# A minibinder for a DUF2795 domain-containing protein

The target was a DUF2795 domain-containing protein from Gammaproteobacteria.

Target sequence: MTQGIGGKSPATITPYLKGIDFPANREMLVDQARGNGADSSVIETIGKLPDKDYENMADVMACYSET

Starting binder: SNDDRRLMRIIDSNQMILFDLHRRIRRAEAAAAAAQGGESPEVRELKRLLERAMNLNAKLGMGDVDSPRAALKEVASLISQIRAML

Modelled complex:
Amino acid sequence: MTQGIGGKSPATITPYLKGIDFPANREMLVDQARGNGADSSVIETIGKLPDKDYENMADVMACYSET
Amino acid sequence: SNDDRRLMRIIDSNQMILFDLHRRIRRAEAAAAAAQGGESPEVRELKRLLERAMNLNAKLGMGDVDSPRAALKEVASLISQIRAML
Repeated sequence: MTQGIGGKSPATITPYLKGIDFPANREMLVDQARGNGADSSVIETIGKLPDKDYENMADVMACYSET
Repeated sequence: SNDDRRLMRIIDSNQMILFDLHRRIRRAEAAAAAAQGGESPEVRELKRLLERAMNLNAKLGMGDVDSPRAALKEVASLISQIRAML
């Protein structure tokens, strides 16, 4: 359990994005997470990301850090 | 497993370090822009190293690496390189 940063830390959501193909927008990230078995809490967290085209995981994580 | 939990804790720790480095690089970027009127080669290299480290750490989190131990060593090396430049 990695609850030290509140709820769903960035490292907690990453396994749920396994297999994602970039470029990907927010909807594609959410869909991938659902397909990987993410619960509603993880989906909500990903849903808070800006709706833009992401080029790689660094891009996703950088946007996550600014929220 | 115990190894999986330890790996995830290391990945999480790395991500927190990378967030801090991201903020520090943004500060260096602002300072360089004021001095040079554009992006300095040093800031560009810092951004490149950060992107590489974040991508590799994310691959670790997704289980998308051939050798987790080698990938962890590379992330640590990238972090060290960034810190040395800041």

All structures and outcomes described here were computed predictions, untested by experiment.

## The binder's second helix and its surroundings

Round 1 put alanine in place of Glu51, and the variant was predicted to bind more weakly than the starting design, which remained the parent sequence. From the second helix, the glutamate had hydrogen-bonded to target Asn56 and rested against target Ala58. Alanine lost the bond and only grazed Ala58, suggesting that reach and a polar tip mattered here.

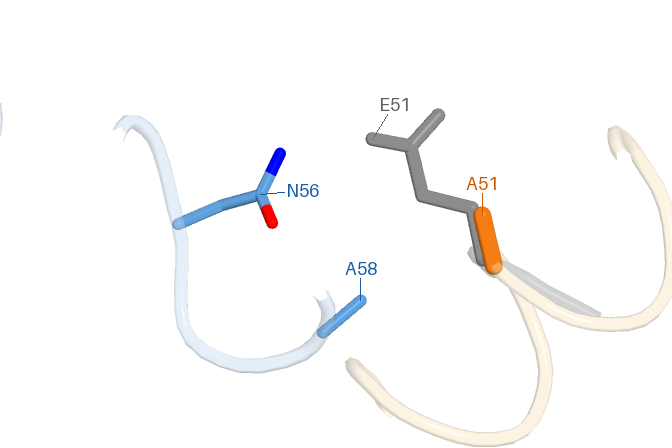
Alanine (orange) in place of binder Glu51 (gray), with target Asn56 and Ala58 (blue). These views use one predicted model apiece and draw its polar contacts as dashes; only those that persist from model to model count as bonds in the text.

In round 2, arginine in place of Met62 was expected to hurt greatly and was not kept. At the end of the second helix, methionine had nestled against target Thr14, Leu17, Lys18 and Met57, its backbone hydrogen-bonding to Lys18. The variant could not be placed reliably on the target, but a charged group plausibly suited this largely nonpolar patch poorly.

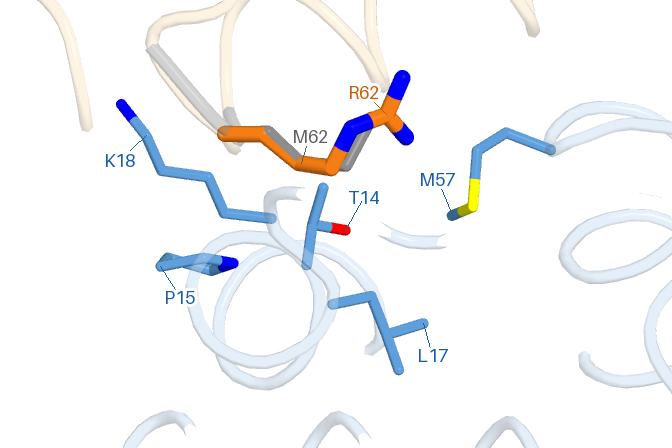
Arginine in place of Met62, laid onto the earlier design's pose, with target Thr14, Pro15, Leu17, Lys18 and Met57.

Round 3 combined asparagine in place of Ile11 with proline in place of the binder's Ala58. Predicted binding was far weaker, and both were dropped. Ile11, on the first helix, had only brushed target Ala11, while binder Ala58 had lain against target Met57. No dependable arrangement emerged. Proline lacks the backbone hydrogen that helices rely on and may have distorted the second helix, although neither substitution was tested alone.

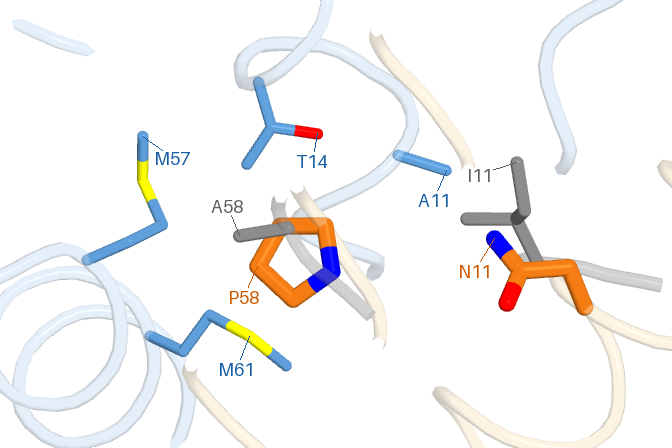
Proline in place of binder Ala58 and asparagine in place of Ile11, with target Ala11, Thr14, Met57 and Met61.

With threonine in place of Met62, the round 4 variant was predicted to bind much more weakly and was discarded. Its position on the target was uncertain. Threonine is short, branched and partly polar, so it probably could not cover target Leu17 and Met57 as methionine had.

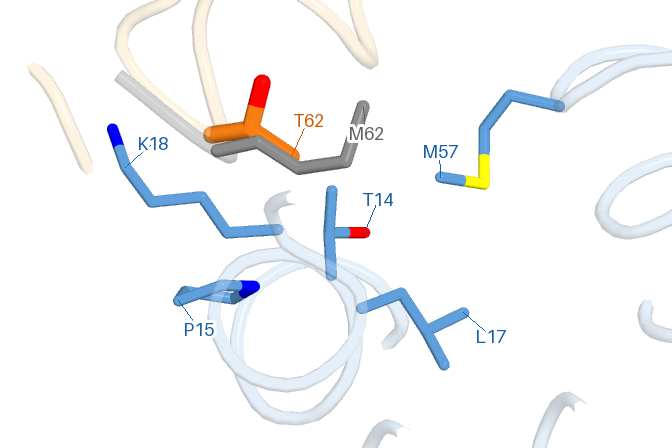
Threonine in place of Met62, with target Thr14, Pro15, Leu17, Lys18 and Met57.

Round 5 tried aspartate in place of Glu51, which was expected to hurt, so glutamate stayed. Aspartate still leaned on target Ala58 but made no hydrogen bond to target Asn56. Since it carries the same charge on a side chain one carbon shorter, negative charge alone was apparently not enough.

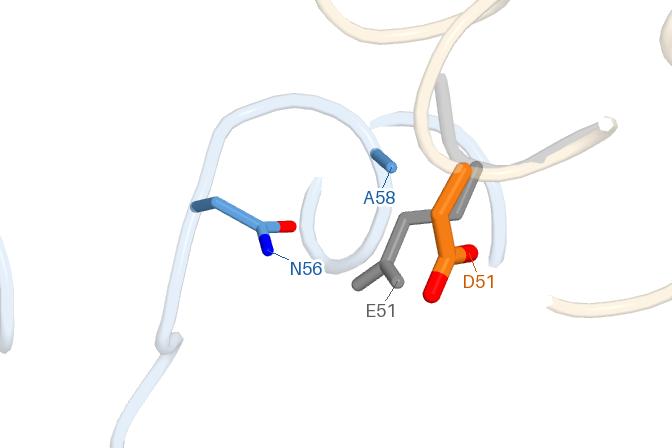
Aspartate in place of Glu51, with target Asn56 and Ala58.

Asparagine in place of Glu51 and glutamate in place of Asn55 came together in round 6. The pair was predicted to weaken binding and was set aside. Binder Asn55 had sat against target Asn56 and Ala58 and hydrogen-bonded to the backbone of target Met57 and Ala58. Changing it along with Glu51 may have upset this polar network, but the modelled complex was too uncertain to show how.

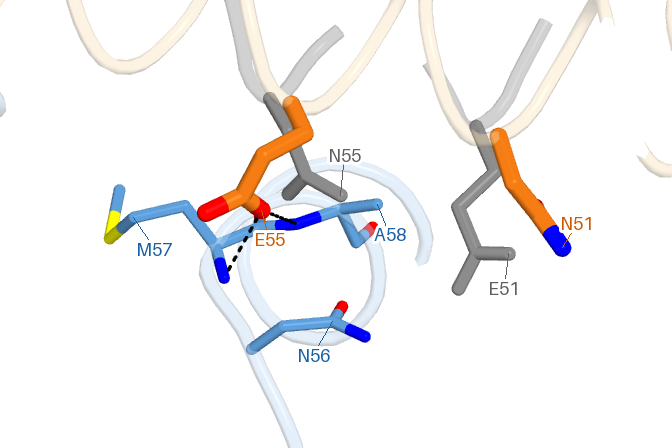
Glutamate in place of Asn55 and asparagine in place of Glu51, with target Asn56, Met57 and Ala58.

## The surface around target Thr14 and Lys18

Round 7 put phenylalanine in place of Met62 and left predicted binding about the same, so the parent sequence kept methionine. Phenylalanine met the same target residues and preserved the backbone hydrogen bond to target Lys18, while binder Asp12 gained one to the backbone of target Ala11. Set beside arginine and threonine, this suggested that the site called for a large hydrophobic side chain but was flexible about its shape.

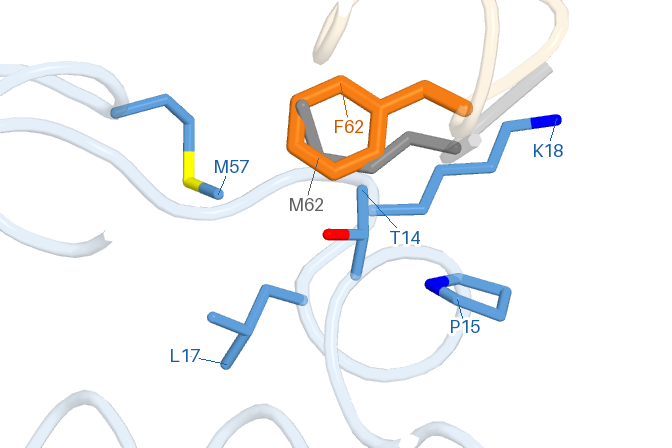
Phenylalanine in place of Met62, with target Thr14, Pro15, Leu17, Lys18 and Met57.

In round 8, glutamine in place of Gly61 gave a design predicted to bind far more tightly, and it became the parent sequence. Glycine, lacking a side chain, had only skimmed target Thr14 and Pro15. Glutamine lay against Thr14 and hydrogen-bonded to it, a natural pairing for a threonine, which offers both a methyl and a hydroxyl. Elsewhere, binder His22 gained a hydrogen bond to target Glu66, and binder Asp12 lost its contacts with target Ser9 and Ala11, so the benefit may not have been purely local.

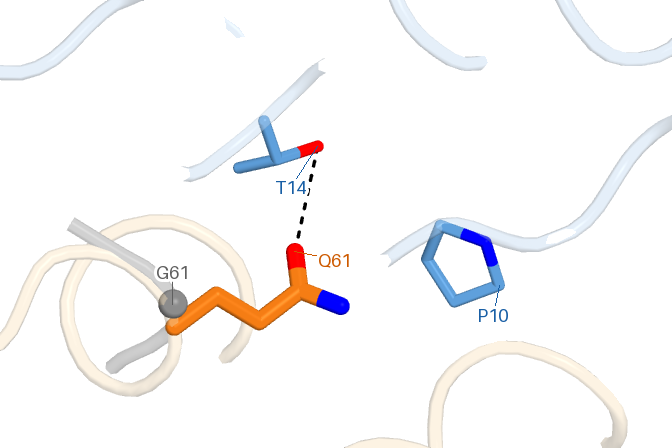
Glutamine in place of Gly61, with target Pro10 and Thr14.

Round 9 paired arginine in place of Asn55 with glutamate in place of Asp64. Together they were expected to hurt badly, and neither was retained. In the parent sequence, Asp64 had formed a salt bridge from a binder loop to target Lys18, while Asn55 had bonded to the target's backbone. The variant had no trustworthy placement. Arginine may have been too bulky for asparagine's close fit, though the longer acid could also have contributed.

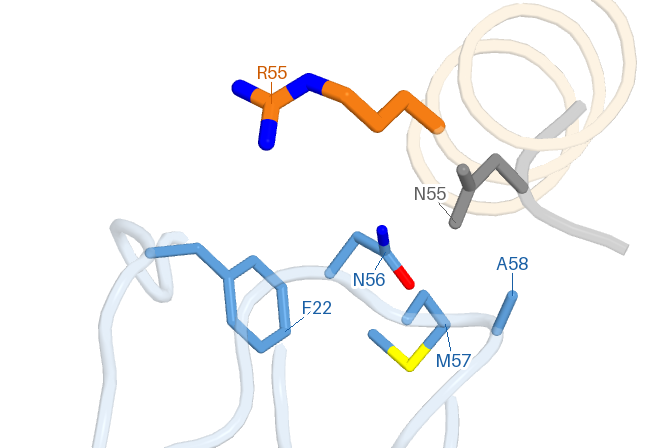
Arginine in place of Asn55, with target Phe22, Asn56, Met57 and Ala58.

## The target helix from Met57 to Glu66

Round 10 brought aspartate in place of both Phe19 and Gly63. The variant was predicted to bind much more weakly and was discarded. From the binder's first helix, Phe19 had pressed against target Met61, Tyr64 and Ser65, whereas Asp19 scarcely reached target Pro10 and Ser65. Binder loop position 63 only brushed target Lys18 before and after. Binder Met54 gained contact with target Met61, and binder His22 lost its bond to target Glu66. Trading a hydrophobic ring for a small charge was the likelier cause, though it was not isolated.

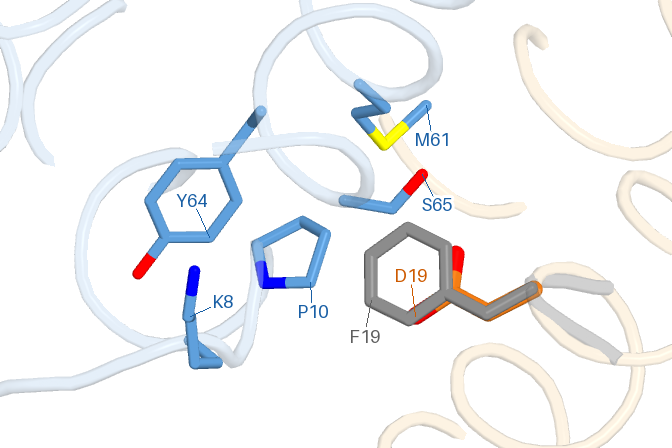
Aspartate in place of Phe19, with target Lys8, Pro10, Met61, Tyr64 and Ser65.

Leucine in place of Phe19 and alanine in place of Glu51, in round 11, were expected to hurt greatly, and the parent sequence stood. Leucine touched target Pro10 and Ser65 but missed Met61 and Tyr64, and alanine again gave up the bond to target Asn56. New contacts from binder His22 to target Ser65 and Glu66, and from binder Met54 to target Met61, did not compensate. Alanine alone had cost less in an earlier parent sequence, hinting that leucine, though hydrophobic, could not stand in for the ring.

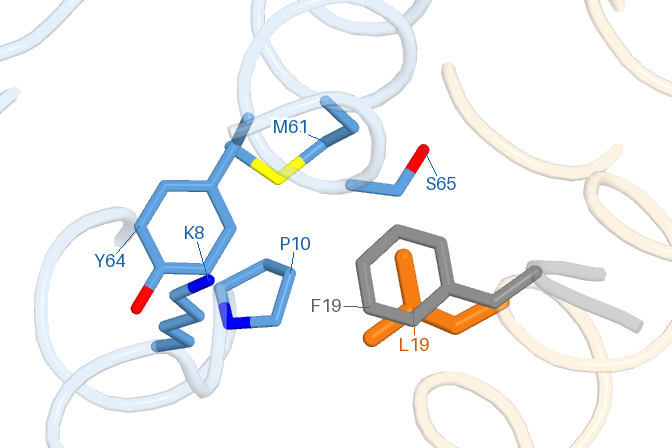
Leucine in place of Phe19, with target Lys8, Pro10, Met61, Tyr64 and Ser65.

Round 12 introduced glutamate in place of Gln15 and asparagine in place of Gln61. Predicted binding hardly moved, and the pair was not adopted. On the first helix, Gln15 had touched target Pro10 and Met61, of which glutamate kept only Pro10. Binder Asn61 still lay against target Thr14 but without a hydrogen bond. Unless the two substitutions offset each other, filling the space beside Thr14 may have mattered more than bonding to it.

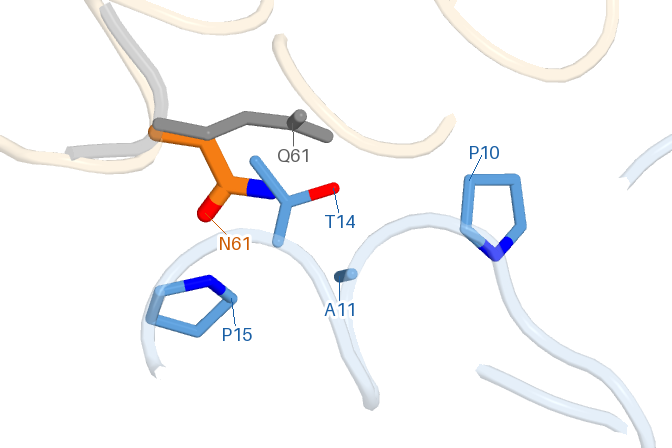
Asparagine in place of Gln61, with target Pro10, Ala11, Thr14 and Pro15.

In round 13, lysine in place of Arg26 was expected to make little difference, and arginine stayed. Both reached from the first helix to form a salt bridge with target Glu66, so either long, positive side chain seemed adequate.

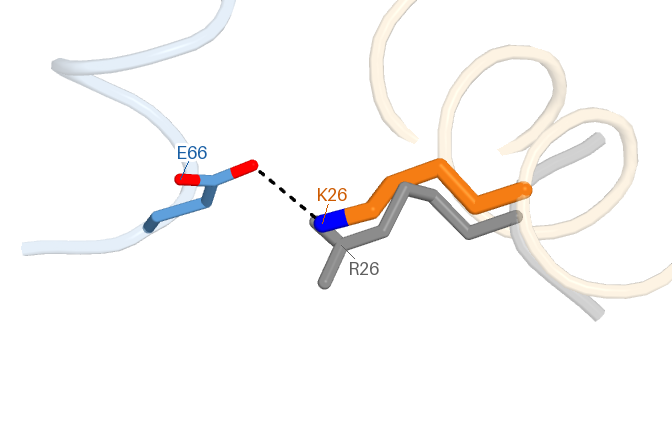
Lysine in place of Arg26, with target Glu66.

Round 14 combined glutamate in place of Gln15 with phenylalanine in place of Met54. This design was predicted to bind more tightly and became the parent sequence. On the second helix, Met54 had contacted target Ala58, while phenylalanine spanned both Ala58 and target Met61. Binder Glu15 kept its contact with Met61 and left target Pro10. Broader nonpolar coverage by the ring was a plausible explanation, but phenylalanine was never tried alone, so the gain belonged to the pair.

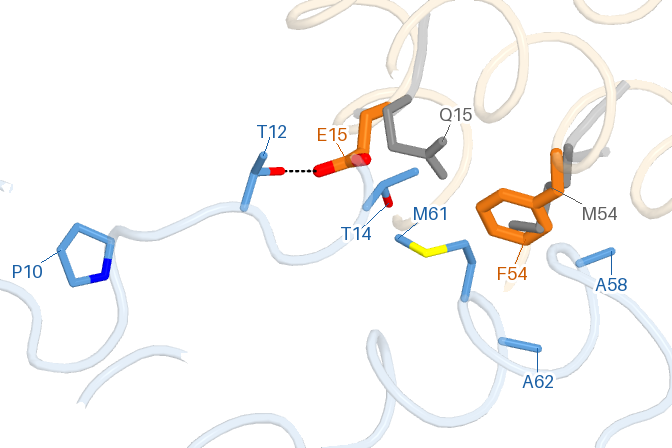
Glutamate in place of Gln15 and phenylalanine in place of Met54, with target Pro10, Thr12, Thr14, Ala58, Met61 and Ala62.

Round 15 tested lysine in place of Arg26 in the new parent sequence, and predicted binding was essentially unchanged. The salt bridge to target Glu66 survived again, consistent with charge mattering more than shape here. Arginine was retained.

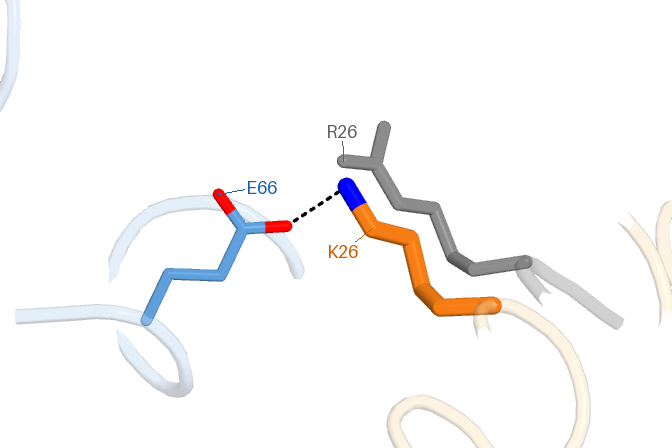
Lysine in place of Arg26, shown beside target Glu66.

Round 16 put tyrosine in place of both Phe19 and Phe54, which was expected to hurt severely, and neither was kept. The two rings had shared target Met61, with Phe19 also meeting target Tyr64 and Ser65, and Phe54 meeting target Ala58. The variant could not be positioned with confidence. Tyrosine adds a hydroxyl that is costly to bury without a partner, which may have been the trouble at either site or both.

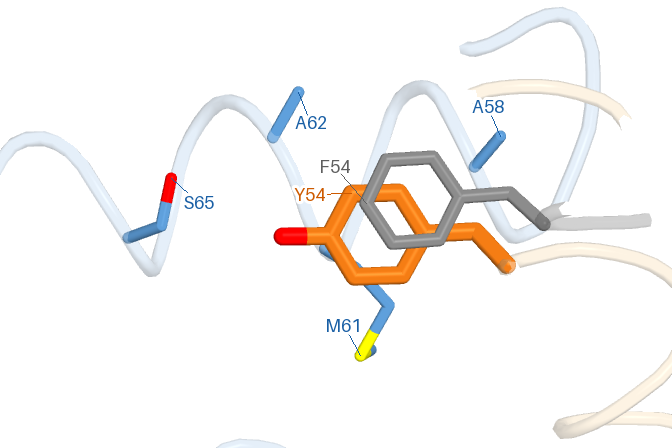
Tyrosine in place of Phe54, with target Ala58, Met61, Ala62 and Ser65.

## The whole interface

The best design came from round 14 and was predicted to bind far more tightly than the start. It carried glutamate in place of Gln15, phenylalanine in place of Met54 and glutamine in place of Gly61.

Final binder: SNDDRRLMRIIDSNEMILFDLHRRIRRAEAAAAAAQGGESPEVRELKRLLERAFNLNAKLQMGDVDSPRAALKEVASLISQIRAML

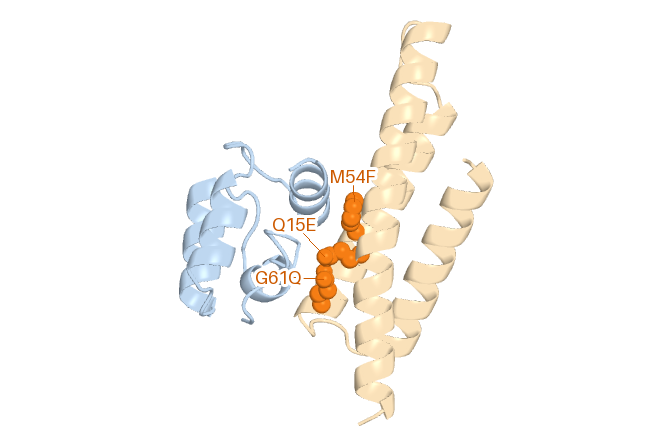
The final complex, with the target pale blue, the binder pale orange and side chains that differ from the start as orange spheres.

For this target, the predictions favored two hydrophobic anchors: phenylalanines at binder positions 19 and 54 around target Met61, which binder Glu15 also touched, and methionine or phenylalanine at position 62 against target Leu17 and Met57. They also favored an amide side chain at binder position 61 beside target Thr14. The preferred polar contacts ran from binder Glu51 to target Asn56, from binder Asn55 to the target's backbone, and from arginine or lysine at position 26 to target Glu66.

The predictions argued against a charged or small polar residue at binder position 62, a shorter side chain at 51 and glycine at 61. Less certainly, because these came only in pairs, they disfavored proline at 58, a charged replacement for Asn55, aspartate or leucine at 19, and tyrosines at 19 and 54.